Side-chain substitutions in a nanobody directed at the GldM C-terminal domain

A binding site built largely from β-strands poses a problem of chemical matching, because nonpolar side chains lie close to polar and charged ones, and a binder must cover the former without leaving the latter short of partners. The site studied here, on a Bacteroidota protein containing the C-terminal domain of gliding motility-associated protein GldM, offered such a mixture. The binder was a 113-residue nanobody (VHH). No measurements entered this work; every structure and effect was predicted.

Target sequence: MPKDFEFNFTFKVQSFKMSMQRGFEMYNYTSDSENLTTEMLREIQRTNRGQIIVFEDIVVKGPDGADRTIEPLVLVIR

Starting nanobody: QVQLVESGGGLVQPGRSLRLSCAASGYSFSFAYMAWYRQAPGKQRELVASILNDGDTKYADSVKGRFTISRDNGKNTVYLQMNSLKPEDTAVYYCNVNLGRYWGQGTQVTVSS

Structure prediction before any mutation:
């Protein structure tokens, strides 16, 4: 199977949402890139062990230029 | 077009049991964080129980040993078995996916003599 197969497998994160619960409140944050925003990083640094963070609405651009939404990622803080 | 359909609520006497169900359609929860929340009149909504995609569970202290959360991925359904019900368990119970991404409409549980 030729070079064309290998060339077409690049996916790049375009945007995503991050959700977390703090106290009784649920908070949602959005990034327009593959990077965590300064606000997201601050909030993650304030999490306690066992806290849940959900990443969803993760939009990626495939090698064909099309946007796709991939499955959520659920993390538990250690 | 995700739908969460809750069932199993009702009026029961203290000490009795209820089993809540939440069936999801339009969303595969194999990778989802599923939870039950409850809200009593005049109180903030609180986490009751949660279950991770790998099956790990967490419970509020007030329900430990009495309530059990479980999931059946084949039926896209999460359950809450509520044993030894007390008047303070009276609330609307909400099914939730991924920390507020999707909510059910709620089912009333009333524990009263």
């Amino acid at each position: 199977m030729p070079k064309d197969f290998e060339f077409n497998f690049t996916f790049k994160v375009q945007s995503f949402k991050m959700s977390m619960q703090r106290g009784f409140e649920m908070y949602n944050y959005t990034s327009d890139s593959e990077n965590l925003t300064t606000e997201m990083l601050r909030e993650i640094q304030r999490t306690n062990r066992g806290q849940i963070i959900v990443f969803e609405d993760i939009v990626v651009k495939g090698p064909d230029g099309a946007d796709r939404t991939i499955e959520p990622l659920v993390l538990v803080i250690r | 077009q995700v739908q969460l359909v809750e069932s199993g609520g009702g009026l029961v006497q203290p000490g009795r049991s209820l089993r809540l169900s939440c069936a999801a359609s339009g969303y595969s929860f194999s990778f989802a964080y599923m939870a039950w929340y409850r809200q009593a009149p005049g109180k903030q909504r609180e986490l009751v129980a949660s279950i991770l995609n790998d099956g790990d569970t967490k419970y509020a202290d007030s329900v430990k040993g009495r309530f059990t959360i479980s999931r059946d991925n084949g039926k896209n359904t999460v359950y809450l078995q509520m044993n030894s019900l007390k008047p303070e368990d009276t609330a609307v119970y909400y099914c939730n996916v991924n920390l507020g991404r999707y909510w059910g409409q709620g089912t009333q549980v009333t524990v009263s003599s």

Residues were numbered sequentially along each chain, with no antibody numbering scheme. In each round a script made substitutions in the template, the best design up to that point. These fell in the binder's three recognition loops, CDR1 to CDR3. The starting nanobody could not be placed reliably on the target.

Round 1 changed F to N at position 29 in CDR1, and the predicted outcome, relative to the template, was a loss. An aromatic ring gave way to a small amide, but neither design had a dependable pose from which to explain the result.

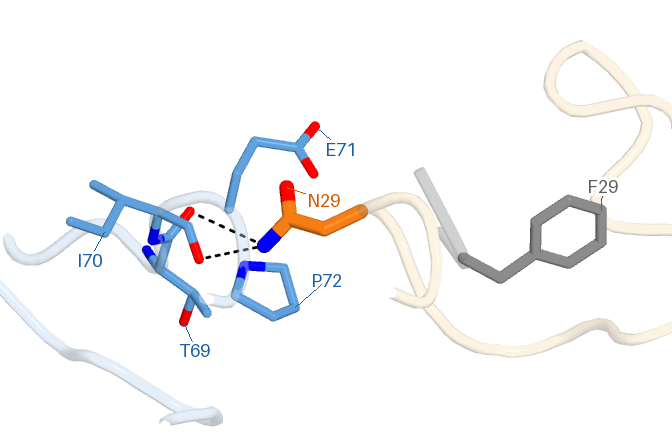
F to N at position 29 near target T69, I70, E71 and P72, with the old binder laid onto the new pose (old side chain gray, new orange, target residues blue). These views use one predicted model apiece and draw its polar contacts as dashes; a bond that most other predictions lack is treated as absent in the text.

Round 2 combined A to I at position 32 in CDR1 with L to V at position 52 in CDR2, and the computed verdict was detrimental. One nonpolar side chain grew and another shrank. Placement remained uncertain, and the two effects could not be separated.

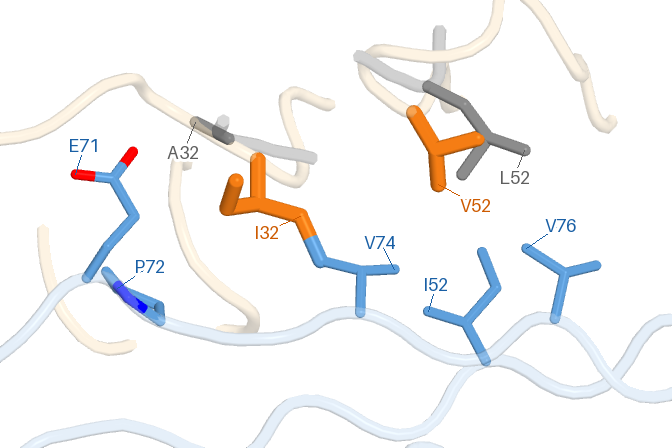
A to I at position 32 and L to V at position 52, near target I52, P72, V74 and V76.

In round 3, G to F at position 100 in CDR3 likely worsened binding. Exchanging flexible glycine for a bulky hydrophobic ring produced no settled pose, so contacts offered no explanation.

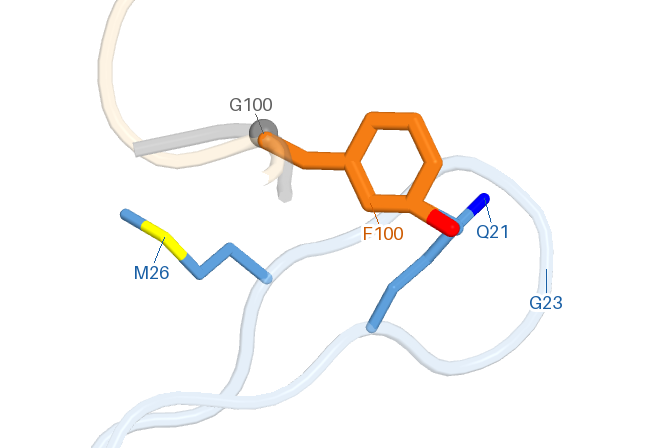
G to F at position 100 near target Q21, G23 and M26, with the old binder laid onto the new pose.

Round 4 tried L to F at position 99 in CDR3, and modelled binding dropped. With either side chain the nanobody lacked a reliable placement, leaving the cause unclear. The starting sequence remained the template.

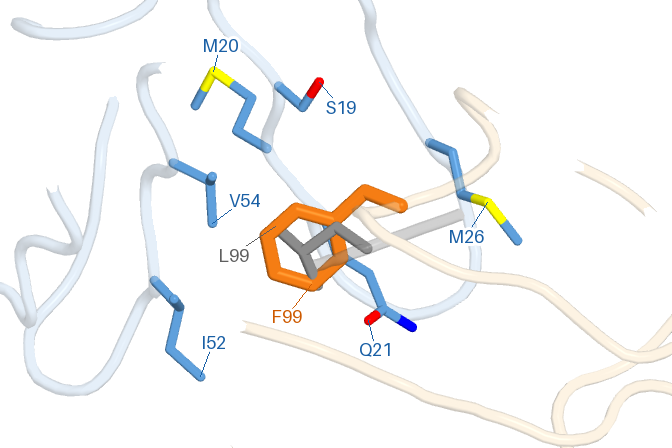
L to F at position 99, with target S19, M20, Q21, M26, I52 and V54.

For round 5, G to Y at position 100, the predicted outcome was a gain. The nanobody now adopted a well-defined pose, although its Y100 only grazed target M26. Since phenylalanine had failed here, the tyrosine hydroxyl probably mattered, but so light a contact did not show how. This variant became the template.

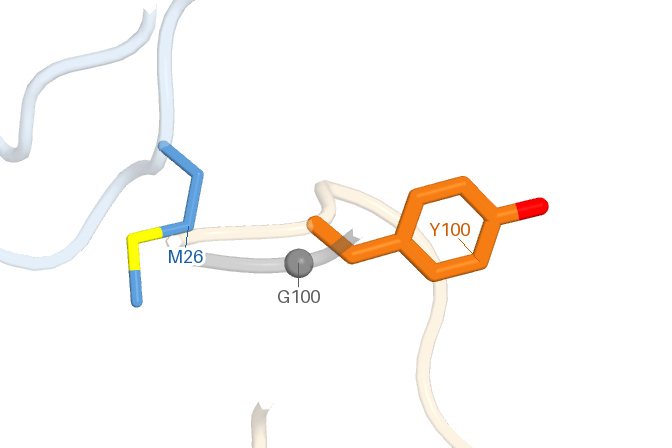
G to Y at position 100, with target M26.

Round 6 paired F to N at position 29 with L to F at position 99, and the computed verdict was strongly detrimental. In the template, binder F29 lay against the target loop of T69, I70, E71 and P72, while binder L99 rested on target S19, M20, M26, I52 and V54. The variant had no reliable pose. Both patches had been altered at once, so this round alone could not apportion the loss.

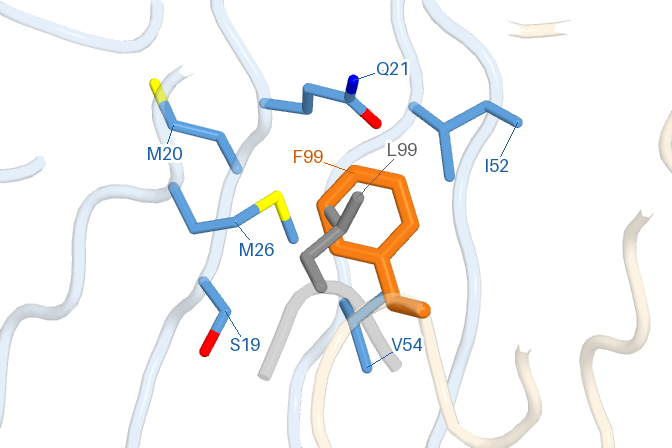
L to F at position 99, one of the paired substitutions, near target Q21, M26, I52 and V54.

In round 7, Y to R at position 27 and F to H at position 29, both in CDR1, likely made binding much worse. Binder Y27 had hydrogen-bonded to target E56 and, like F29, had contacted target P72. Afterward the placement was uncertain. Aromatic rings often stack well on proline, and a flexible cation and a smaller, more polar ring may have been poor replacements, despite the acidic residues nearby.

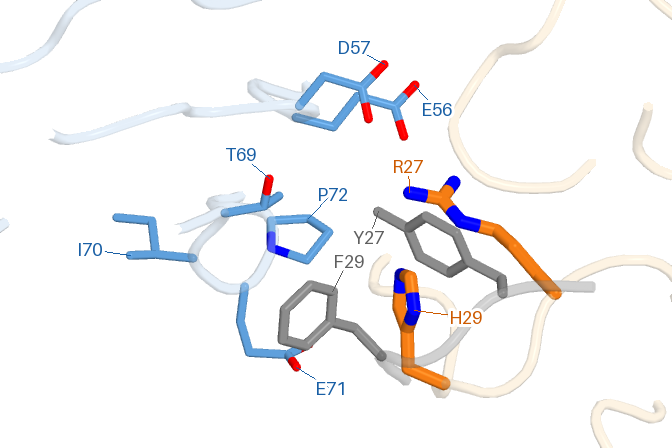
Y to R at position 27 and F to H at position 29, near target E56, D57 and T69 through P72.

Round 8 tried A to N at position 32 with N to Q at position 96 in CDR3, and modelled binding fell sharply. Binder A32 had sat against target P72 and V74, whereas binder N96 had only brushed target M26. The defined pose disappeared. Pressing an amide against nonpolar side chains was a plausible cost, though the longer residue at position 96 could also have contributed.

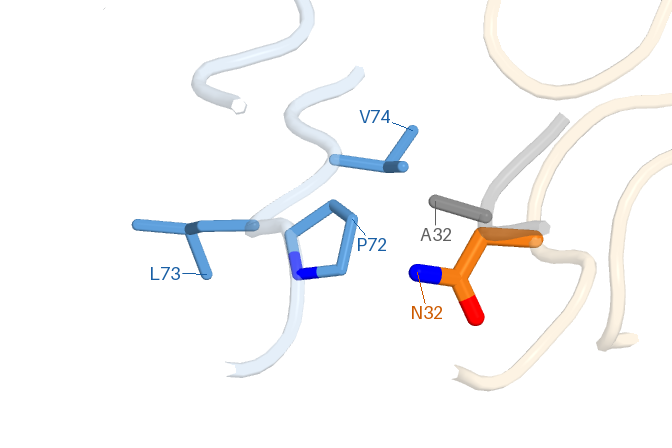
A to N at position 32, with target P72, L73 and V74.

For round 9, F to L at position 29 and N to T at position 98 in CDR3, the predicted outcome was a large loss. Binder N98 had contacted target V54 and hydrogen-bonded to target E56, and the variant could no longer be placed with confidence. Threonine may have been too short to keep that bond, while leucine, though hydrophobic, lacked the flat face that F29 had presented to the target loop.

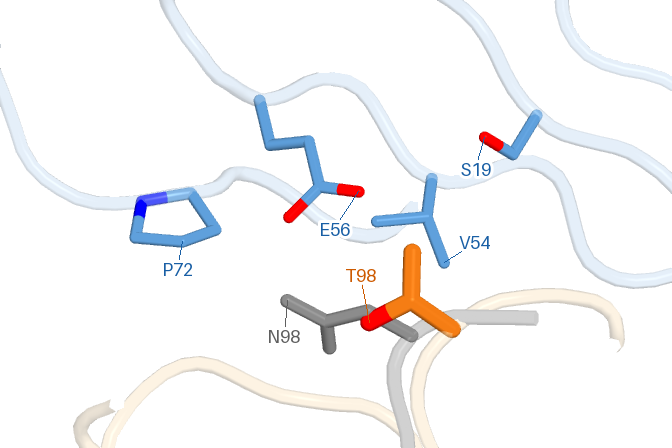
N to T at position 98 near target S19, V54, E56 and P72, with the variant laid onto the template's pose.

Round 10 combined L to F at position 52 with R to D at position 101 in CDR3, and the computed verdict was again strongly detrimental. Both original residues had made only glancing contacts, binder L52 with target I52, V74 and V76, and binder R101 with target M26 and N28. Those contacts did little to explain why the pose was lost. Crowding by the ring and the reversal of charge were both possible causes.

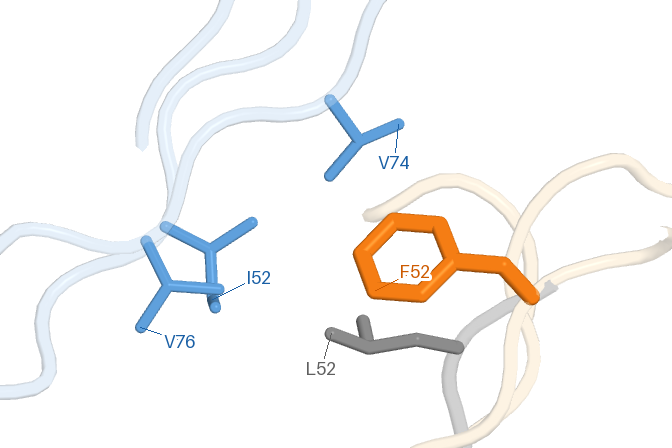
L to F at binder position 52, with target I52, V74 and V76.

In round 11, F to N at position 29, now alone on the Y100 template, likely made binding much worse. Removing the ring that had covered target T69 through P72 was enough to unsettle the pose. This suggested that F29 served as an anchor, supplying a broad nonpolar surface that asparagine could not match.

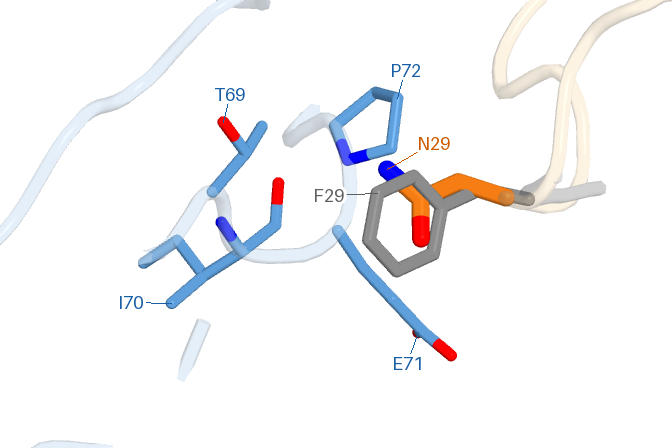
F to N at position 29 near target T69 through P72, with the variant laid onto the template's pose.

Round 12 tried N to S at position 53 in CDR2 with N to D at position 98, and modelled binding dropped steeply. Binder N53 had only skimmed target V74, but binder N98 had hydrogen-bonded to target E56. No dependable pose remained. Aspartate would remove the amide donor and set a negative charge beside the glutamate, making it the likelier cause, although it was not tested alone.

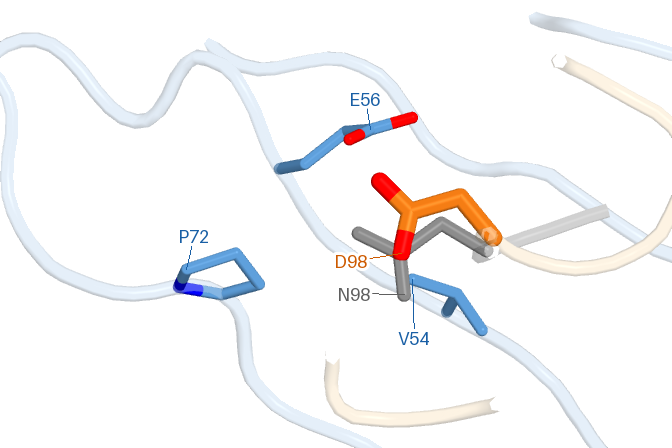
N to D at position 98 near target V54, E56 and P72, with the variant laid onto the template's pose.

For round 13, S to G at position 30 in CDR1 and L to F at position 99, the predicted outcome was a gain. Binder G30 touched target P72 as lightly as serine had. Binder F99 kept the leucine's partners, reached target Q21 and formed a backbone hydrogen bond to target N28. Elsewhere, binder A32 exchanged target V74 for V54, binder Y37 met target Q21, and binder K58 hydrogen-bonded to the backbone of target G50. The larger ring may have covered the strands more fully, a benefit perhaps unavailable in rounds 4 and 6, which lacked Y100 and F29, respectively. Glycine could also have helped, and both substitutions were carried forward.

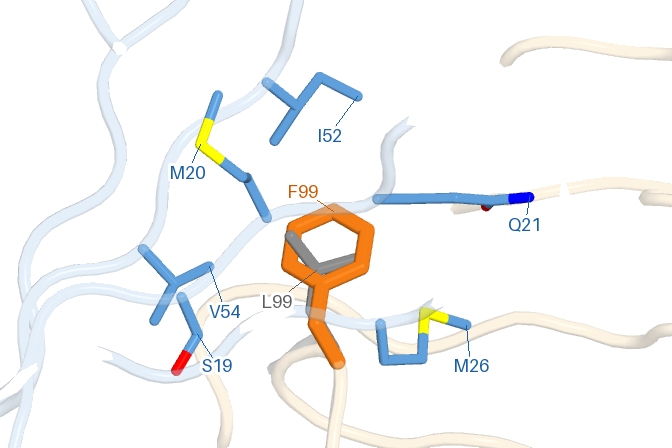
L to F at position 99, beside target S19, M20, Q21, M26, I52 and V54.

Round 14 applied F to N at position 29 to the new template, and the computed verdict was strongly detrimental. Without the ring against target T69 through P72, the placement again became unreliable. The broader CDR3 contact evidently could not compensate.

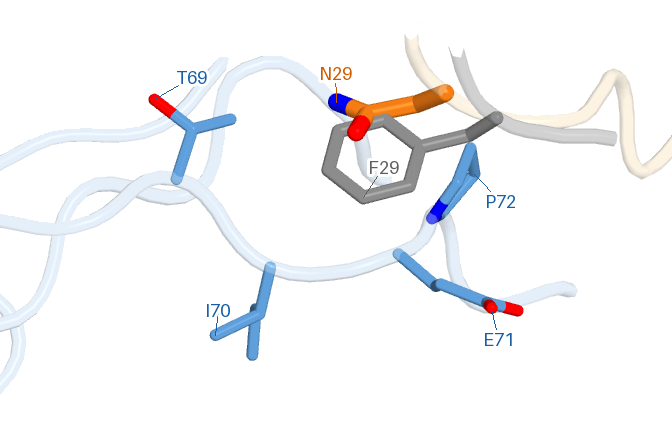
F to N at position 29 beside target T69, I70, E71 and P72, with the variant overlaid on the template's pose.

In round 15, F to G at position 29 and F to L at position 99 likely made binding much worse. Glycine left no side chain to meet the target loop, leucine offered less surface to the strands, and no clear pose survived. Leucine had supported a pose in round 5, which pointed to position 29 as the probable main cause.

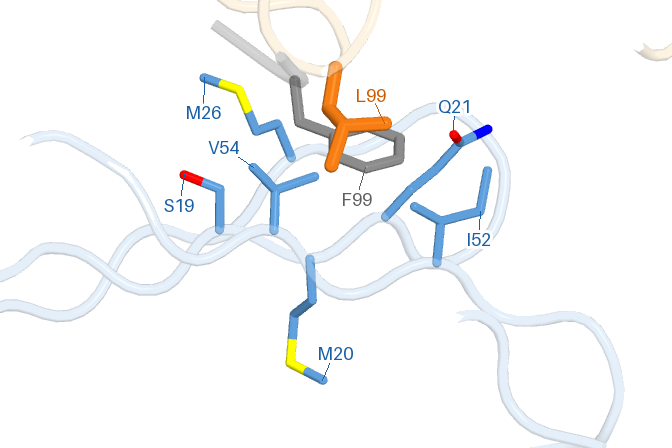
F to L at position 99, with target S19, M20, Q21, M26, I52 and V54.

Round 16 tried D to N at position 54 with K to S at position 58, both in CDR2, and modelled binding rose. Binder position 54 had no persistent target contact before or after. Binder K58 had hydrogen-bonded to the target G50 backbone and leaned on target I52, and serine kept neither interaction. The contacts therefore did not explain the gain from removing these two charges. Both substitutions entered the template.

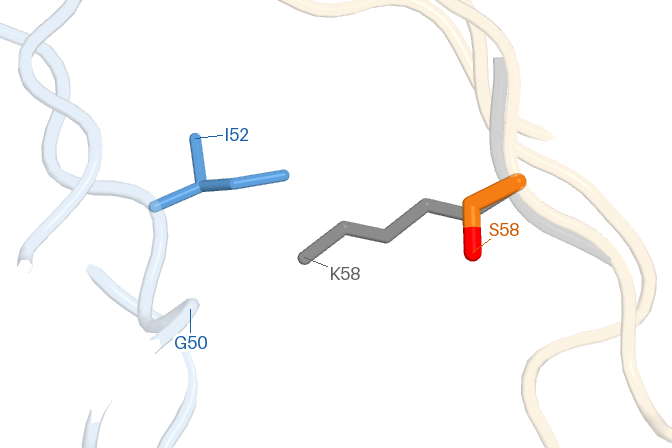
K to S at position 58, with target G50 and I52.

For round 17, F to L at position 99 alone, the predicted outcome was a loss. The pose held, and leucine still contacted target S19, M20, M26, I52 and V54, but the contact with target Q21 and the backbone hydrogen bond to target N28 were gone. Binder A32 also shifted from target V54 back to V74. This isolated a benefit of phenylalanine in this background, probably from its greater reach, and F99 was retained.

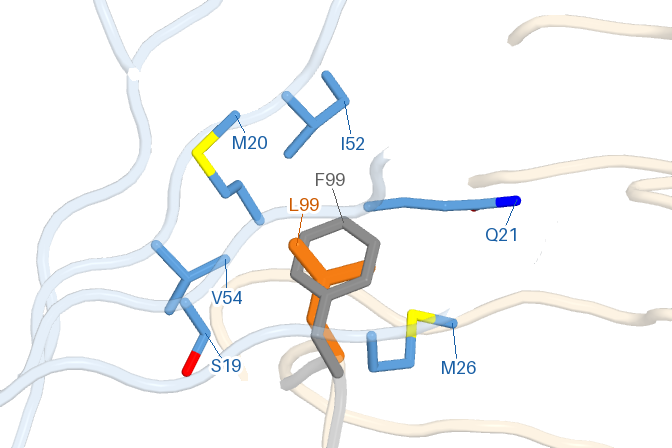
F to L at position 99, near target S19 through Q21, M26, I52 and V54.

Round 18 combined Y to R at position 33 in CDR1 with R to L at position 101, and the computed verdict was strongly detrimental. In the template, binder Y33 rested on target I52, while binder R101 by now lay along target M26 and N28 and hydrogen-bonded to N28. The variant could not be placed reliably. A charge beside isoleucine, the loss of a hydrogen-bonding side chain, or both may have been responsible.

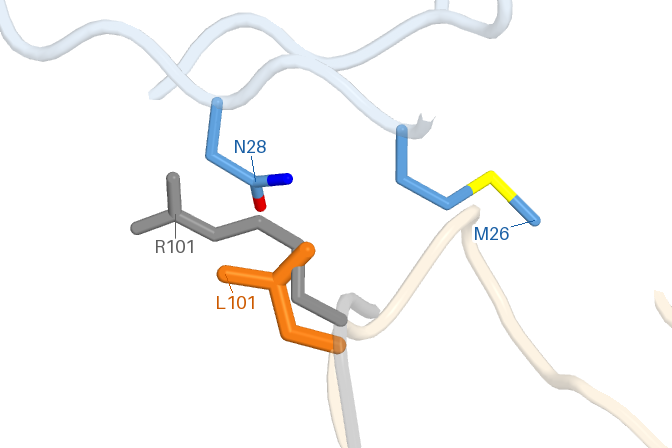
R to L at position 101, with target M26 and N28.

The best design overall was the template from round 16. It carried S to G at position 30, D to N at position 54, K to S at position 58, L to F at position 99 and G to Y at position 100. It had a confidently modelled interface and was predicted to bind far better than the starting nanobody.

Final nanobody: QVQLVESGGGLVQPGRSLRLSCAASGYSFGFAYMAWYRQAPGKQRELVASILNNGDTSYADSVKGRFTISRDNGKNTVYLQMNSLKPEDTAVYYCNVNFYRYWGQGTQVTVSS

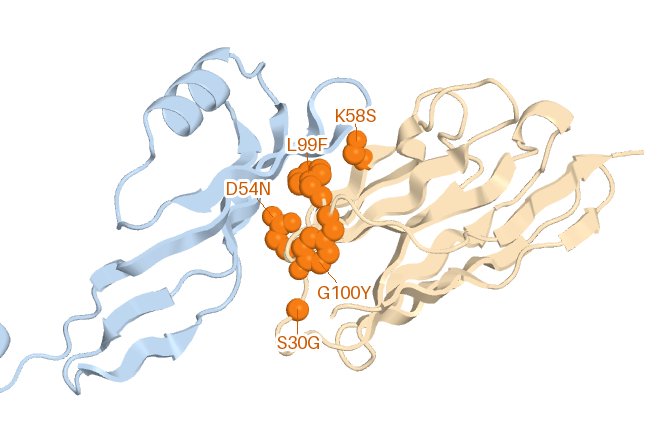
The final complex, with the target pale blue, the binder pale orange and the side chains that differ from the start shown as orange spheres.

Taken together, the predictions favored a binder with phenylalanine on two separate patches: F29 against the target loop from T69 to P72, and F99 across the strands around target Q21, M26, I52 and V54. The preference at position 99 depended on context and appeared only with F29, G30 and Y100 present. A small A32, an aromatic Y33 and an aliphatic L52 on the binder covered the nonpolar surface of target I52, V54, P72 and V74. Binder framework residues Y37, Q44 and W103, which were never varied, added contacts around target Q21, F24 and M26.

At the polar positions, the favored design supplied hydrogen-bond donors. Binder Y27, N98 and Y100 all bonded to target E56 in the final model, offering a possible reason why tyrosine outperformed phenylalanine at position 100, and binder R101 bonded to target N28. Neutral residues at positions 54 and 58 were preferred as a pair, without steady contacts. The clearest change to avoid was replacing F29 with a small polar residue. On the weaker evidence of paired substitutions, the predictions also disfavored the other replacements tried at position 29, threonine or aspartate at 98, larger side chains at 32, valine or phenylalanine at 52, arginine at 27 or 33, and loss of the arginine at 101.